The most distinctive feature of this site was a methionine near the middle of a surface helix, with three more methionines close by and glutamates spaced along the same helix. The target was a putative two-component response regulator protein from Rhodospirillales, possibly one domain of it. The binder was a nanobody. Every structure and outcome described here was computed by a model, and none was measured.

Target sequence: MKRESTGRRVLVIEDEMMVAMGLEMALEDAGYDVVGPFGRLDQALDAACNERMDVALLDVNVRGEDIFPVADILAARGIPYVFLTGYGRDILPARFGSGRILSKPFQAIQLVAAVRELTA

Starting binder sequence: EVQLVESGGGLVQPGGSLRLSCAASGSGFSIATLAWYRQAPGKGRELVAGIDSDGDAEYADSVKGRFTISRDNAKNTLYLQMNSLRPEDTAVYYCAFRRADRRPRRYLKYWGQGTLVTVSS

Predicted complex (target, then binder):
């Protein structure tokens, strides 16, 4: 059953294919349009520079590379984002110390709630 | 425009096997990420297996070791081999095709109509 669109676009950066597709499904079911999912840092950098989005979900580590340059671009654009991490806040550079995180493993309902809070 | 047609569903006894096919028309199959989803009666749709353009496959825990996803780019066809079927595998199975076009920039997702798999004694 198709859910009514919110008109909001969500960037998803996640390198594990089943996780990425699961995130996509949960967001679409909640009425969001997904930008991506992308699983490589070069794709993430290109999207952060060139795509319209209202919020971003950023896996902290993408194929062994840190996502932080992408987060810097989004911050400069004024786009809110959430880090997806299994390591808690301790791995974030100081400039992201108050940044929002969602600890892995997380449920789809937690993900959707975080997105709704940031797009309200 | 891409059209997807699933086939191969049917009635099978527990422990049996089925092979699902998904024929794609249109362009971009070889660069697409392909997946099988399923939806049991009264339940939400769930991701079963995915396969990327490099042929790397991933599976839901509930089907690992029993199901095998594969793709044949020459025939524009996605497959799901289902072995050791259980009653909980009963569902409508859908193939999905996802492609990100760069010129113009588009994130395209297409679904098939579904094929019913029933596993019953």
């Amino acid at each position: 059953m198709k859910r009514e669109s919110t008109g909001r676009r969500v960037l998803v950066i996640e390198d594990e294919m089943m996780v990425a597709m699961g995130l996509e499904m949960a967001l679409e079911d909640a009425g969001y349009d997904v930008v991506g999912p992308f699983g490589r840092l070069d794709q993430a950098l290109d999207a952060a520079c060139n795509e319209r989005m209202d919020v971003a979900l950023l896996d902290v580590n993408v194929r062994g590379e840190d996502i932080f340059p992408v987060a810097d671009i989004l911050a400069a654009r004024g786009i809110p984002y959430v880090f997806l991490t299994g390591y808690g806040r301790d791995i974030l550079p100081a400039r992201f110390g108050s940044g929002r995180i969602l600890s892995k493993p997380f449920q789809a309902i937690q993900l959707v709630a975080a997105v709704r809070e940031l797009t309200a | 425009e891409v059209q997807l047609v699933e086939s191969g569903g049917g009635l099978v006894q527990p422990g049996g096997s089925l092979r699902l096919s998904c024929a794609a028309s249109g362009s971009g199959f070889s660069i697409a990420t392909l997946a099988w989803y399923r939806q049991a009666p009264g339940k939400g749709r769930e991701l079963v297996a995915g396969i990327d353009s490099d042929g790397d496959a991933e599976y839901a825990d509930s089907v690992k070791g029993r199901f095998t996803i594969s793709r044949d780019n020459a025939k524009n066809t996605l497959y799901l081999q289902m072995n050791s079927l259980r009653p909980e595998d009963t569902a409508v199975y859908y193939c999905a095709f996802r492609r990100a076009d760069r010129r113009p920039r588009r994130y395209l997702k297409y679904w098939g109509q579904g094929t019913l798999v029933t596993v019953s004694s």

Numbering is sequential along each chain. The central methionine was M21 of the target, flanked by M17, M18 and M25, with E24 and E28 on the same helix. Beside it lay a loop containing G36, P37 and F38, and beyond that the acidic pair D46 and E51. In the starting binder, T33, A35 and L47 packed against M21, L47 also reached M18, and Y37 covered M25. E58 hydrogen-bonded to the backbone of M17 and M18. From CDR3, R98 lay on P37, R105 formed salt bridges with D46 and E51, Y107 contacted V35, F38 and E51, and K109 paired with E24 and E28. This was the first working design.

The first variant carried I51->M + R98->F. I51, in CDR2, made only slight contact with target M17, while R98, in CDR3, packed against P37. The I51->M + R98->F variant was predicted to bind the target far worse than the working design, which was kept. The model gave no reliable placement for either new side chain. Loss of arginine's positive charge beside an acidic surface may have contributed.

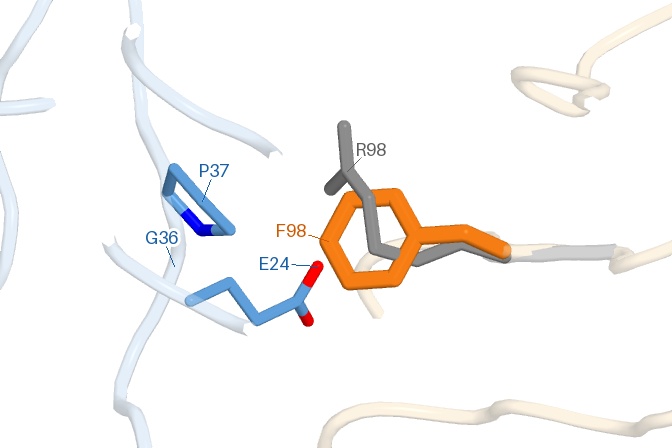
R98->F in CDR3, with the old side chain in gray, the new one in orange and target residues E24, G36 and P37 in blue. The close-ups each come from a single predicted structure, whose polar contacts are dashed; only those that persist from model to model count as bonds in the text.

The next variant combined Y59->I in CDR2 with R102->F in CDR3. Y59 grazed target M18, and R102 grazed D46. The binder with Y59->I + R102->F was expected to bind the target about as avidly as the working design, which stayed in place. Both new residues kept the same marginal contacts, so little seemed to depend on either original side chain in this setting.

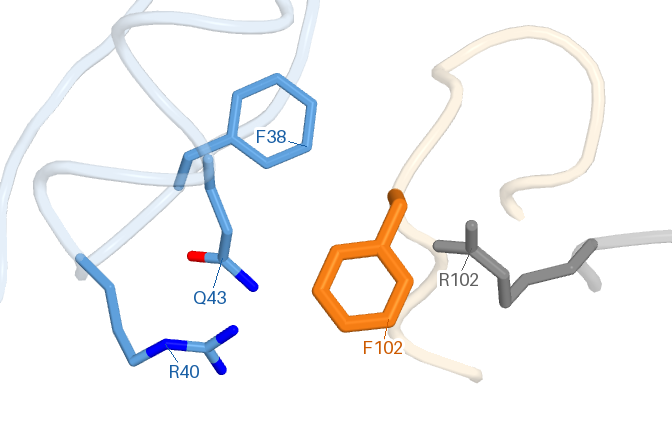
R102->F in CDR3, shown with target residues F38, R40 and Q43.

L34->K + E58->S changed CDR1 and CDR2 together. L34 touched M21 lightly, whereas E58 packed on M17 and M18 and hydrogen-bonded to their backbone. L34->K + E58->S yielded a binder that, compared to the working design, was computed to grip the target about as firmly; it was not carried forward. K34 had no steady contact and S58 packed only on M18, but Y37 gained contact with M21 and R45 with M25. Those framework contacts may have offset the lost hydrogen bonds.

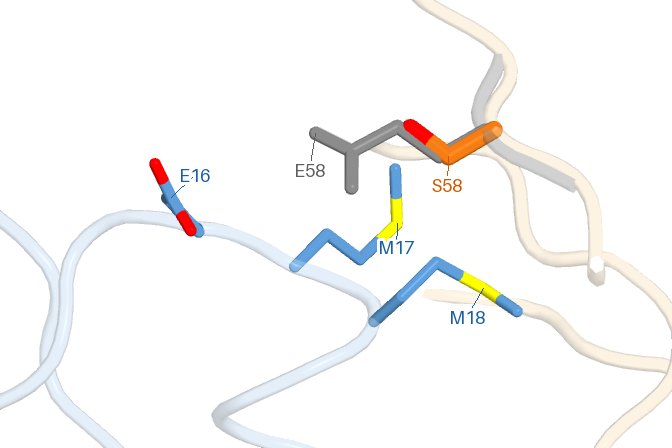
E58->S in CDR2, shown with target residues E16, M17 and M18.

E58->W + R102->G was then tested on the unchanged working design. E58 held the backbone of M17 and M18 as before, and R102 made its slight contact with D46. The E58->W + R102->G variant was predicted to bind the target worse, and the working design was retained. Neither replacement could be placed with confidence. Tryptophan's bulk may have suited this spot poorly, although the loss of R102 could not be separated from it.

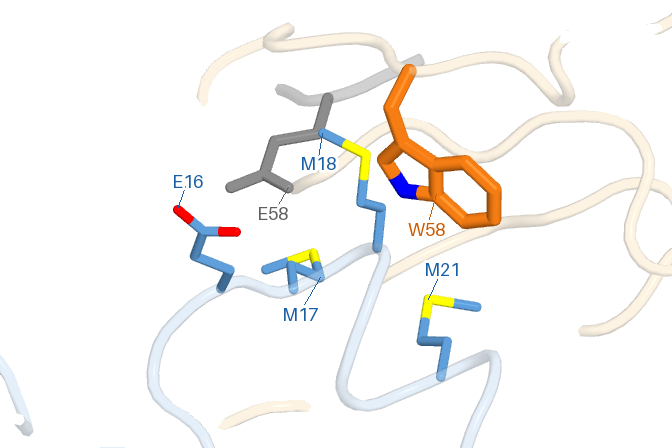
E58->W in CDR2, shown with target residues E16, M17, M18 and M21.

E58->F + R98->D altered the same CDR2 position along with R98, which still packed on target P37. The binder with E58->F + R98->D was expected to bind the target less avidly than the working design, so neither edit was kept. The modelled pose was too uncertain to assign new contacts. Placing a negative charge at position 98, near the target's glutamates, was a plausible cause, but the phenylalanine may also have contributed.

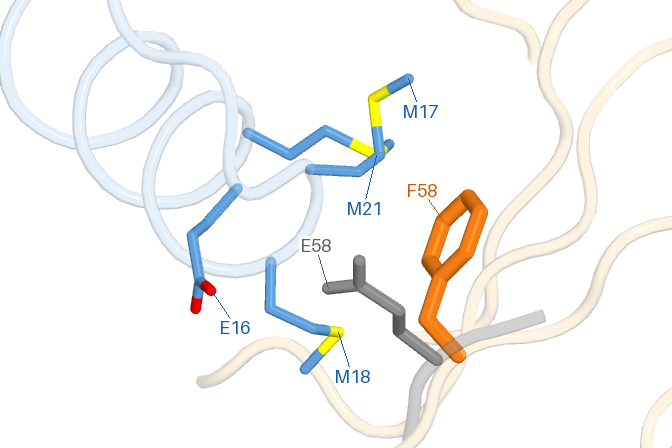
E58->F in CDR2, shown with target residues E16, M17, M18 and M21.

A35->L + K109->L placed a leucine in CDR1 and another in CDR3. A35 packed on M21; K109 packed on E24 and formed salt bridges with E24 and E28. A35->L + K109->L yielded a binder that, compared to the working design, was computed to grip the target less firmly, and it was set aside. No dependable contacts emerged for either leucine. An uncharged side chain at 109 could not form those salt bridges, which probably mattered, though the share due to A35->L was unknown.

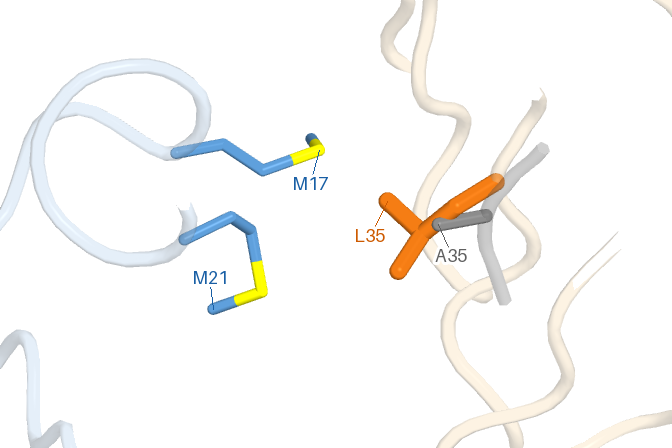
A35->L in CDR1, shown with target residues M17 and M21.

G50->N + Y107->H paired a CDR2 edit with one in CDR3. G50 brushed M17 and M18, while Y107 packed on V35, F38 and E51 and hydrogen-bonded to E51. The G50->N + Y107->H variant was predicted to bind the target worse, leaving the working design unchanged. The model did not settle on a position for the new residues. Histidine's smaller ring may have covered the mixed greasy and polar surface less well than tyrosine.

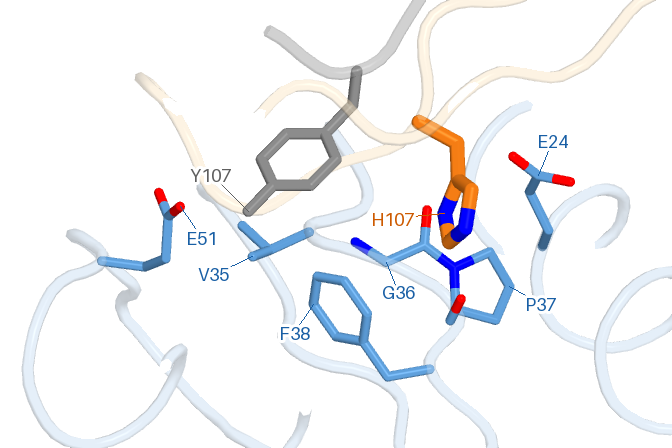
Y107->H in CDR3, shown with target residues E24, V35, G36, P37, F38 and E51.

D52->V + R98->L came next. D52, in CDR2, was only marginally in contact with M17, and R98 packed on P37. The binder with D52->V + R98->L was expected to bind the target less avidly than the working design, and the edits were dropped. Their new contacts could not be read from the uncertain pose. Leucine, like phenylalanine, lacked the positive charge that R98 offered to this acidic surface.

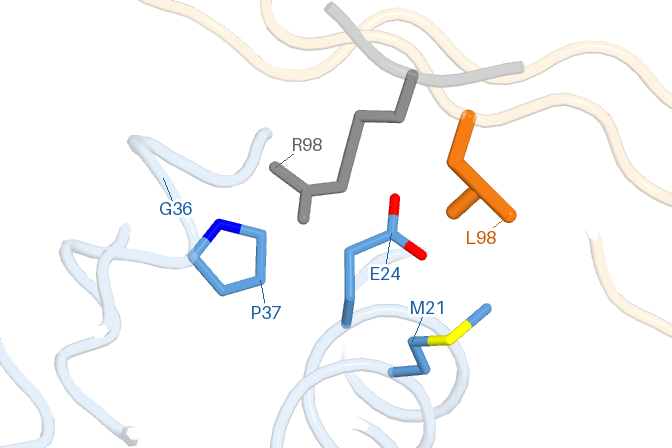
R98->L in CDR3, shown with target residues M21, E24, G36 and P37.

D56->Y + R98->H joined another CDR2 edit to position 98. D56 made slight contact with M17, and R98 still lay against P37. D56->Y + R98->H yielded a binder that, compared to the working design, was computed to grip the target about as firmly, so the working design stood. Y56 still only grazed M17, while H98 moved its packing to M21. Histidine is polar and can carry a positive charge, which may explain why it was tolerated.

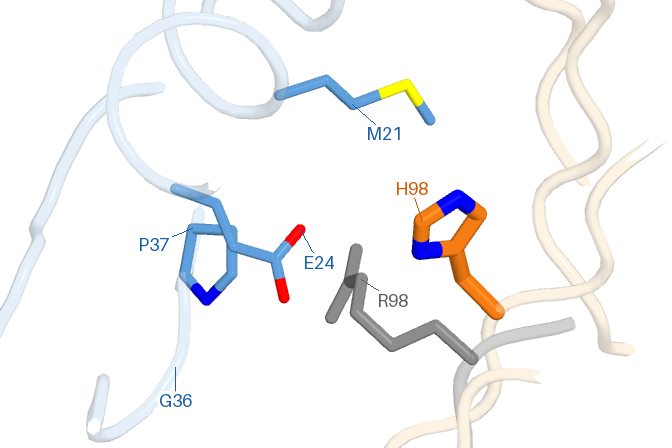
R98->H in CDR3, shown with target residues M21, E24, G36 and P37.

D56->N + R105->A removed one charged side chain from CDR2 and one from CDR3. D56 touched M17 slightly; R105 formed salt bridges with D46 and E51. The D56->N + R105->A variant was predicted to bind the target better, and it became the working design. N56 kept the slight contact. A105 packed on F38 and E51, and its backbone hydrogen-bonded to E51 and to the backbone of G36. R45 also gained contact with M25, and Y107 with P37. The small alanine may have let the loop sit closer, though D56->N was not tested separately.

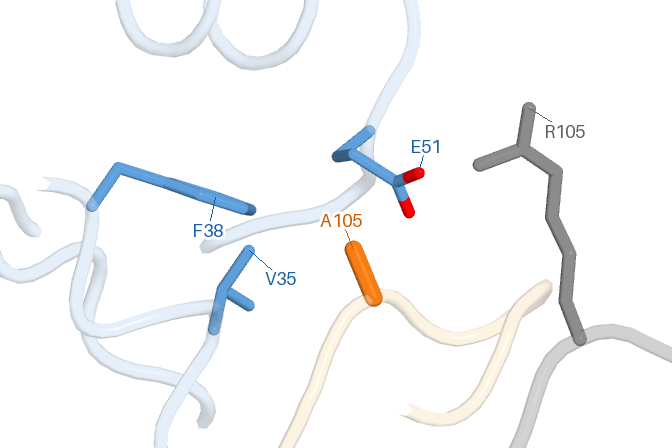
R105->A in CDR3, shown with target residues V35, F38 and E51.

G50->K + A105->S was built on that design. G50 lightly touched M17 and M18, and A105 held G36, F38 and E51 as just described. The binder with G50->K + A105->S was expected to bind the target less avidly than the working design, which was retained. The pose shifted: K50 packed on M21, and S105 contacted F38, D46 and A47, with hydrogen bonds to D46 and E51. Y107 gained packing on F38, but R45 lost a salt bridge with D29, and E58 lost its packing and hydrogen bond at M17. Those losses may have outweighed the new polar contacts.

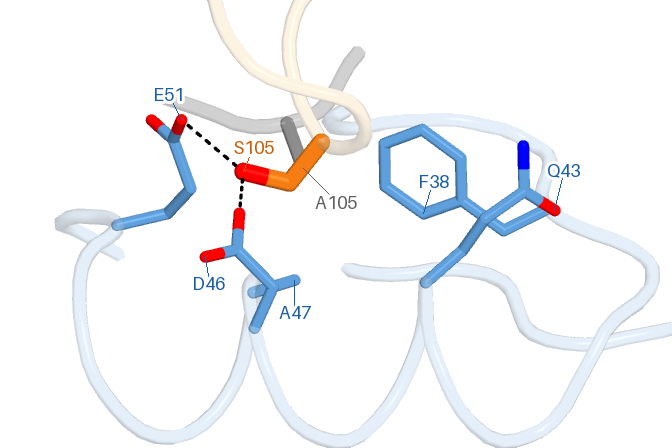
A105->S in CDR3, shown with target residues F38, Q43, D46, A47 and E51.

T33->I + D101->N changed CDR1 and CDR3. In the working design T33 only grazed M17 and M21, and D101 had no steady target contact. T33->I + D101->N yielded a binder that, compared to the working design, was computed to grip the target more firmly, and both edits were carried forward. The listed contacts of both positions were unchanged and so did not explain the gain. Isoleucine's greasier surface near the methionines was one possible factor.

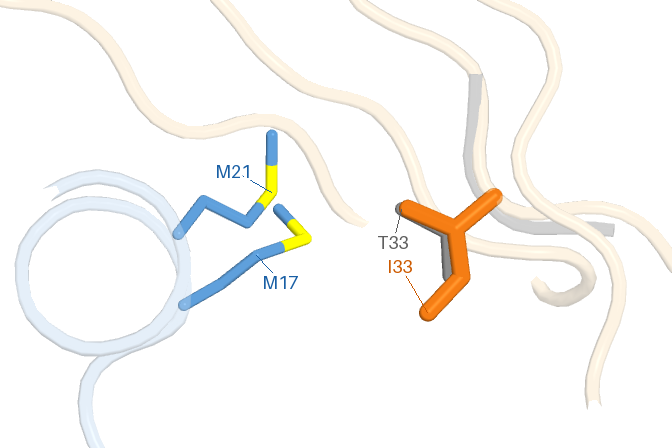
T33->I in CDR1, shown with target residues M17 and M21.

R103->N + P104->F altered neighboring CDR3 residues. R103 had no steady contact; P104 lightly touched R9 and E51. The R103->N + P104->F variant was predicted to bind the target worse, and the working design was kept. N103 remained without steady contact, and F104 merely brushed F38. I33 gained packing on M17, but A105 lost its packing on F38. The bulky phenylalanine may have disturbed the loop around A105.

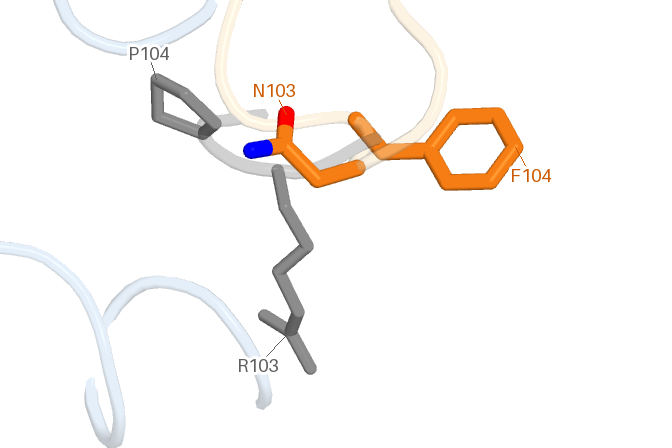
R103->N and P104->F in CDR3, with no target residue close enough to be drawn.

R102->K + R106->Q tested two more arginines in CDR3. R102 now made slight contact with E51, and R106 with V34 and G36. The binder with R102->K + R106->Q was expected to bind the target about as avidly as the working design, which did not change. Both replacements kept those marginal contacts. Lysine preserved the positive charge at 102, and the charge at 106 appeared dispensable.

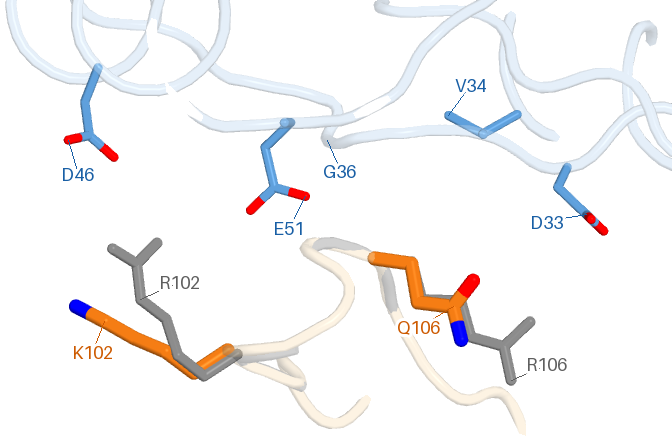
R102->K and R106->Q in CDR3, shown with target residues D33, V34, G36, D46 and E51.

R98->G + R106->K followed. R98 now packed on M21 and formed a salt bridge with E24, while R106 still grazed V34 and G36. R98->G + R106->K yielded a binder that, compared to the working design, was computed to grip the target far less firmly, and it was rejected. G98 had no steady contact. K106 packed on V34 and formed a salt bridge with E28, and Y107 gained M21 but lost G36; A105 lost its packing on F38 and E51. Glycine could not replace R98's charge, a likely part of the loss.

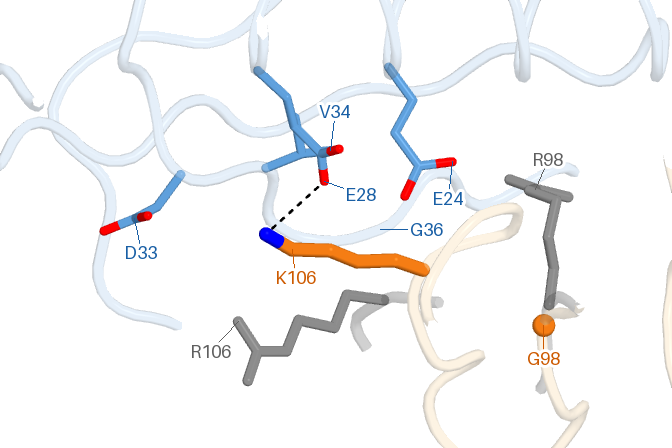
R98->G and R106->K in CDR3, shown with target residues E24, E28, D33, V34 and G36.

D52->R + A105->F enlarged one residue in CDR2 and one in CDR3. D52 had slight contact with M17; A105 packed on F38 and E51 and shared a backbone hydrogen bond with G36. The D52->R + A105->F variant was predicted to bind the target worse, so the working design was unchanged. R52 packed on M17, but F105 kept only F38, and K109 lost its packing on E24. Phenylalanine was probably too large for the close approach that alanine allowed.

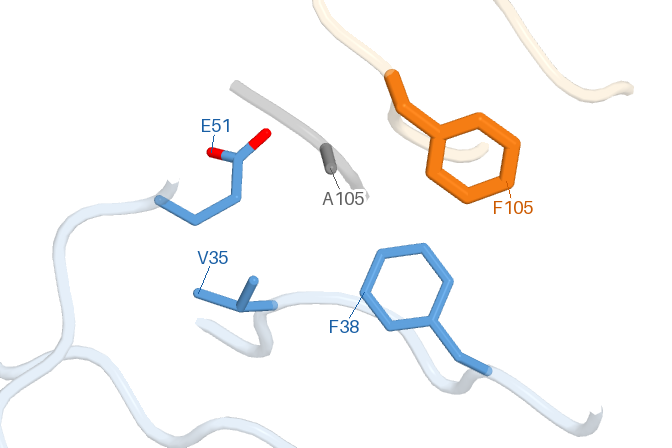
A105->F in CDR3, shown with target residues V35, F38 and E51.

P104->L + R106->G changed CDR3 on either side of A105. P104 lightly contacted R9 and E51, and R106 lightly contacted V34 and G36. The binder with P104->L + R106->G was expected to bind the target more avidly than the working design, which it replaced. L104 grazed only R9, G106 grazed only G36, and A105 lost its packing on F38. The contacts therefore did not account for the gain; greater loop flexibility without proline was only a possibility.

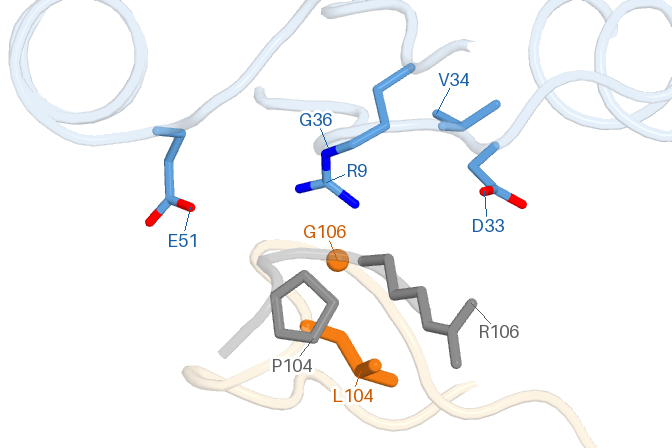
P104->L and R106->G in CDR3, shown with target residues R9, D33, V34, G36 and E51.

G55->S + A100->F combined a CDR2 edit with one in CDR3. Neither G55 nor A100 had steady target contact. G55->S + A100->F yielded a binder that, compared to the working design, was computed to grip the target more firmly, and both edits were kept. S55 still made no steady contact, but F100 packed on F38, and the backbone of L104 gained a hydrogen bond to R9. Contact between two aromatic side chains was the likeliest contribution.

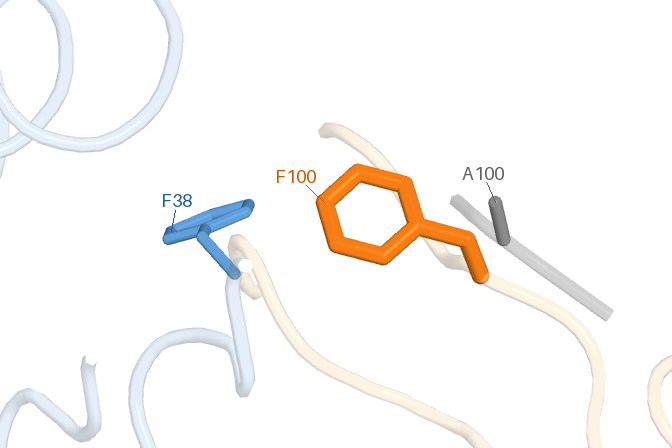
A100->F in CDR3, shown with target residue F38.

This variant was the overall best, with a predicted affinity far better than that of the starting binder. It carried T33->I + G55->S + D56->N + A100->F + D101->N + P104->L + R105->A + R106->G.

Final binder sequence: EVQLVESGGGLVQPGGSLRLSCAASGSGFSIAILAWYRQAPGKGRELVAGIDSDSNAEYADSVKGRFTISRDNAKNTLYLQMNSLRPEDTAVYYCAFRRFNRRLAGYLKYWGQGTLVTVSS

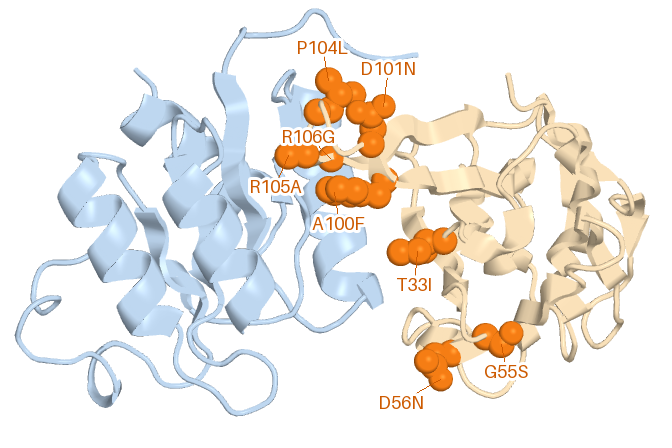
The whole final complex, with the target in pale blue, the binder in pale orange and the side chains that differ from the start as orange spheres.

For the methionine helix, the predictions favored a greasy framework surface, with L47 on M18 and M21 and Y37 on M25; neither was ever varied. They favored E58 at the M17 and M18 backbone. Serine was tolerated there, while tryptophan and phenylalanine appeared only in weaker variants, each alongside another edit. G50 was best left alone, since both variants replacing it fared worse.

For the helix glutamates, the predictions favored positive charge from R98 and K109. Histidine was tolerated at 98, but phenylalanine, aspartate, leucine and glycine all accompanied losses. K109 was tested only once, together with A35, so its case rested mainly on its salt bridges.

For the neighboring loop, they favored a small A105 beside G36 and E51, an aromatic F100 against F38, and Y107 over G36 and P37. Serine and phenylalanine at 105 coincided with losses, as did phenylalanine at 104, whereas leucine at 104 came with a gain. Because every variant carried two edits, these preferences remained inferences about positions, not isolated effects.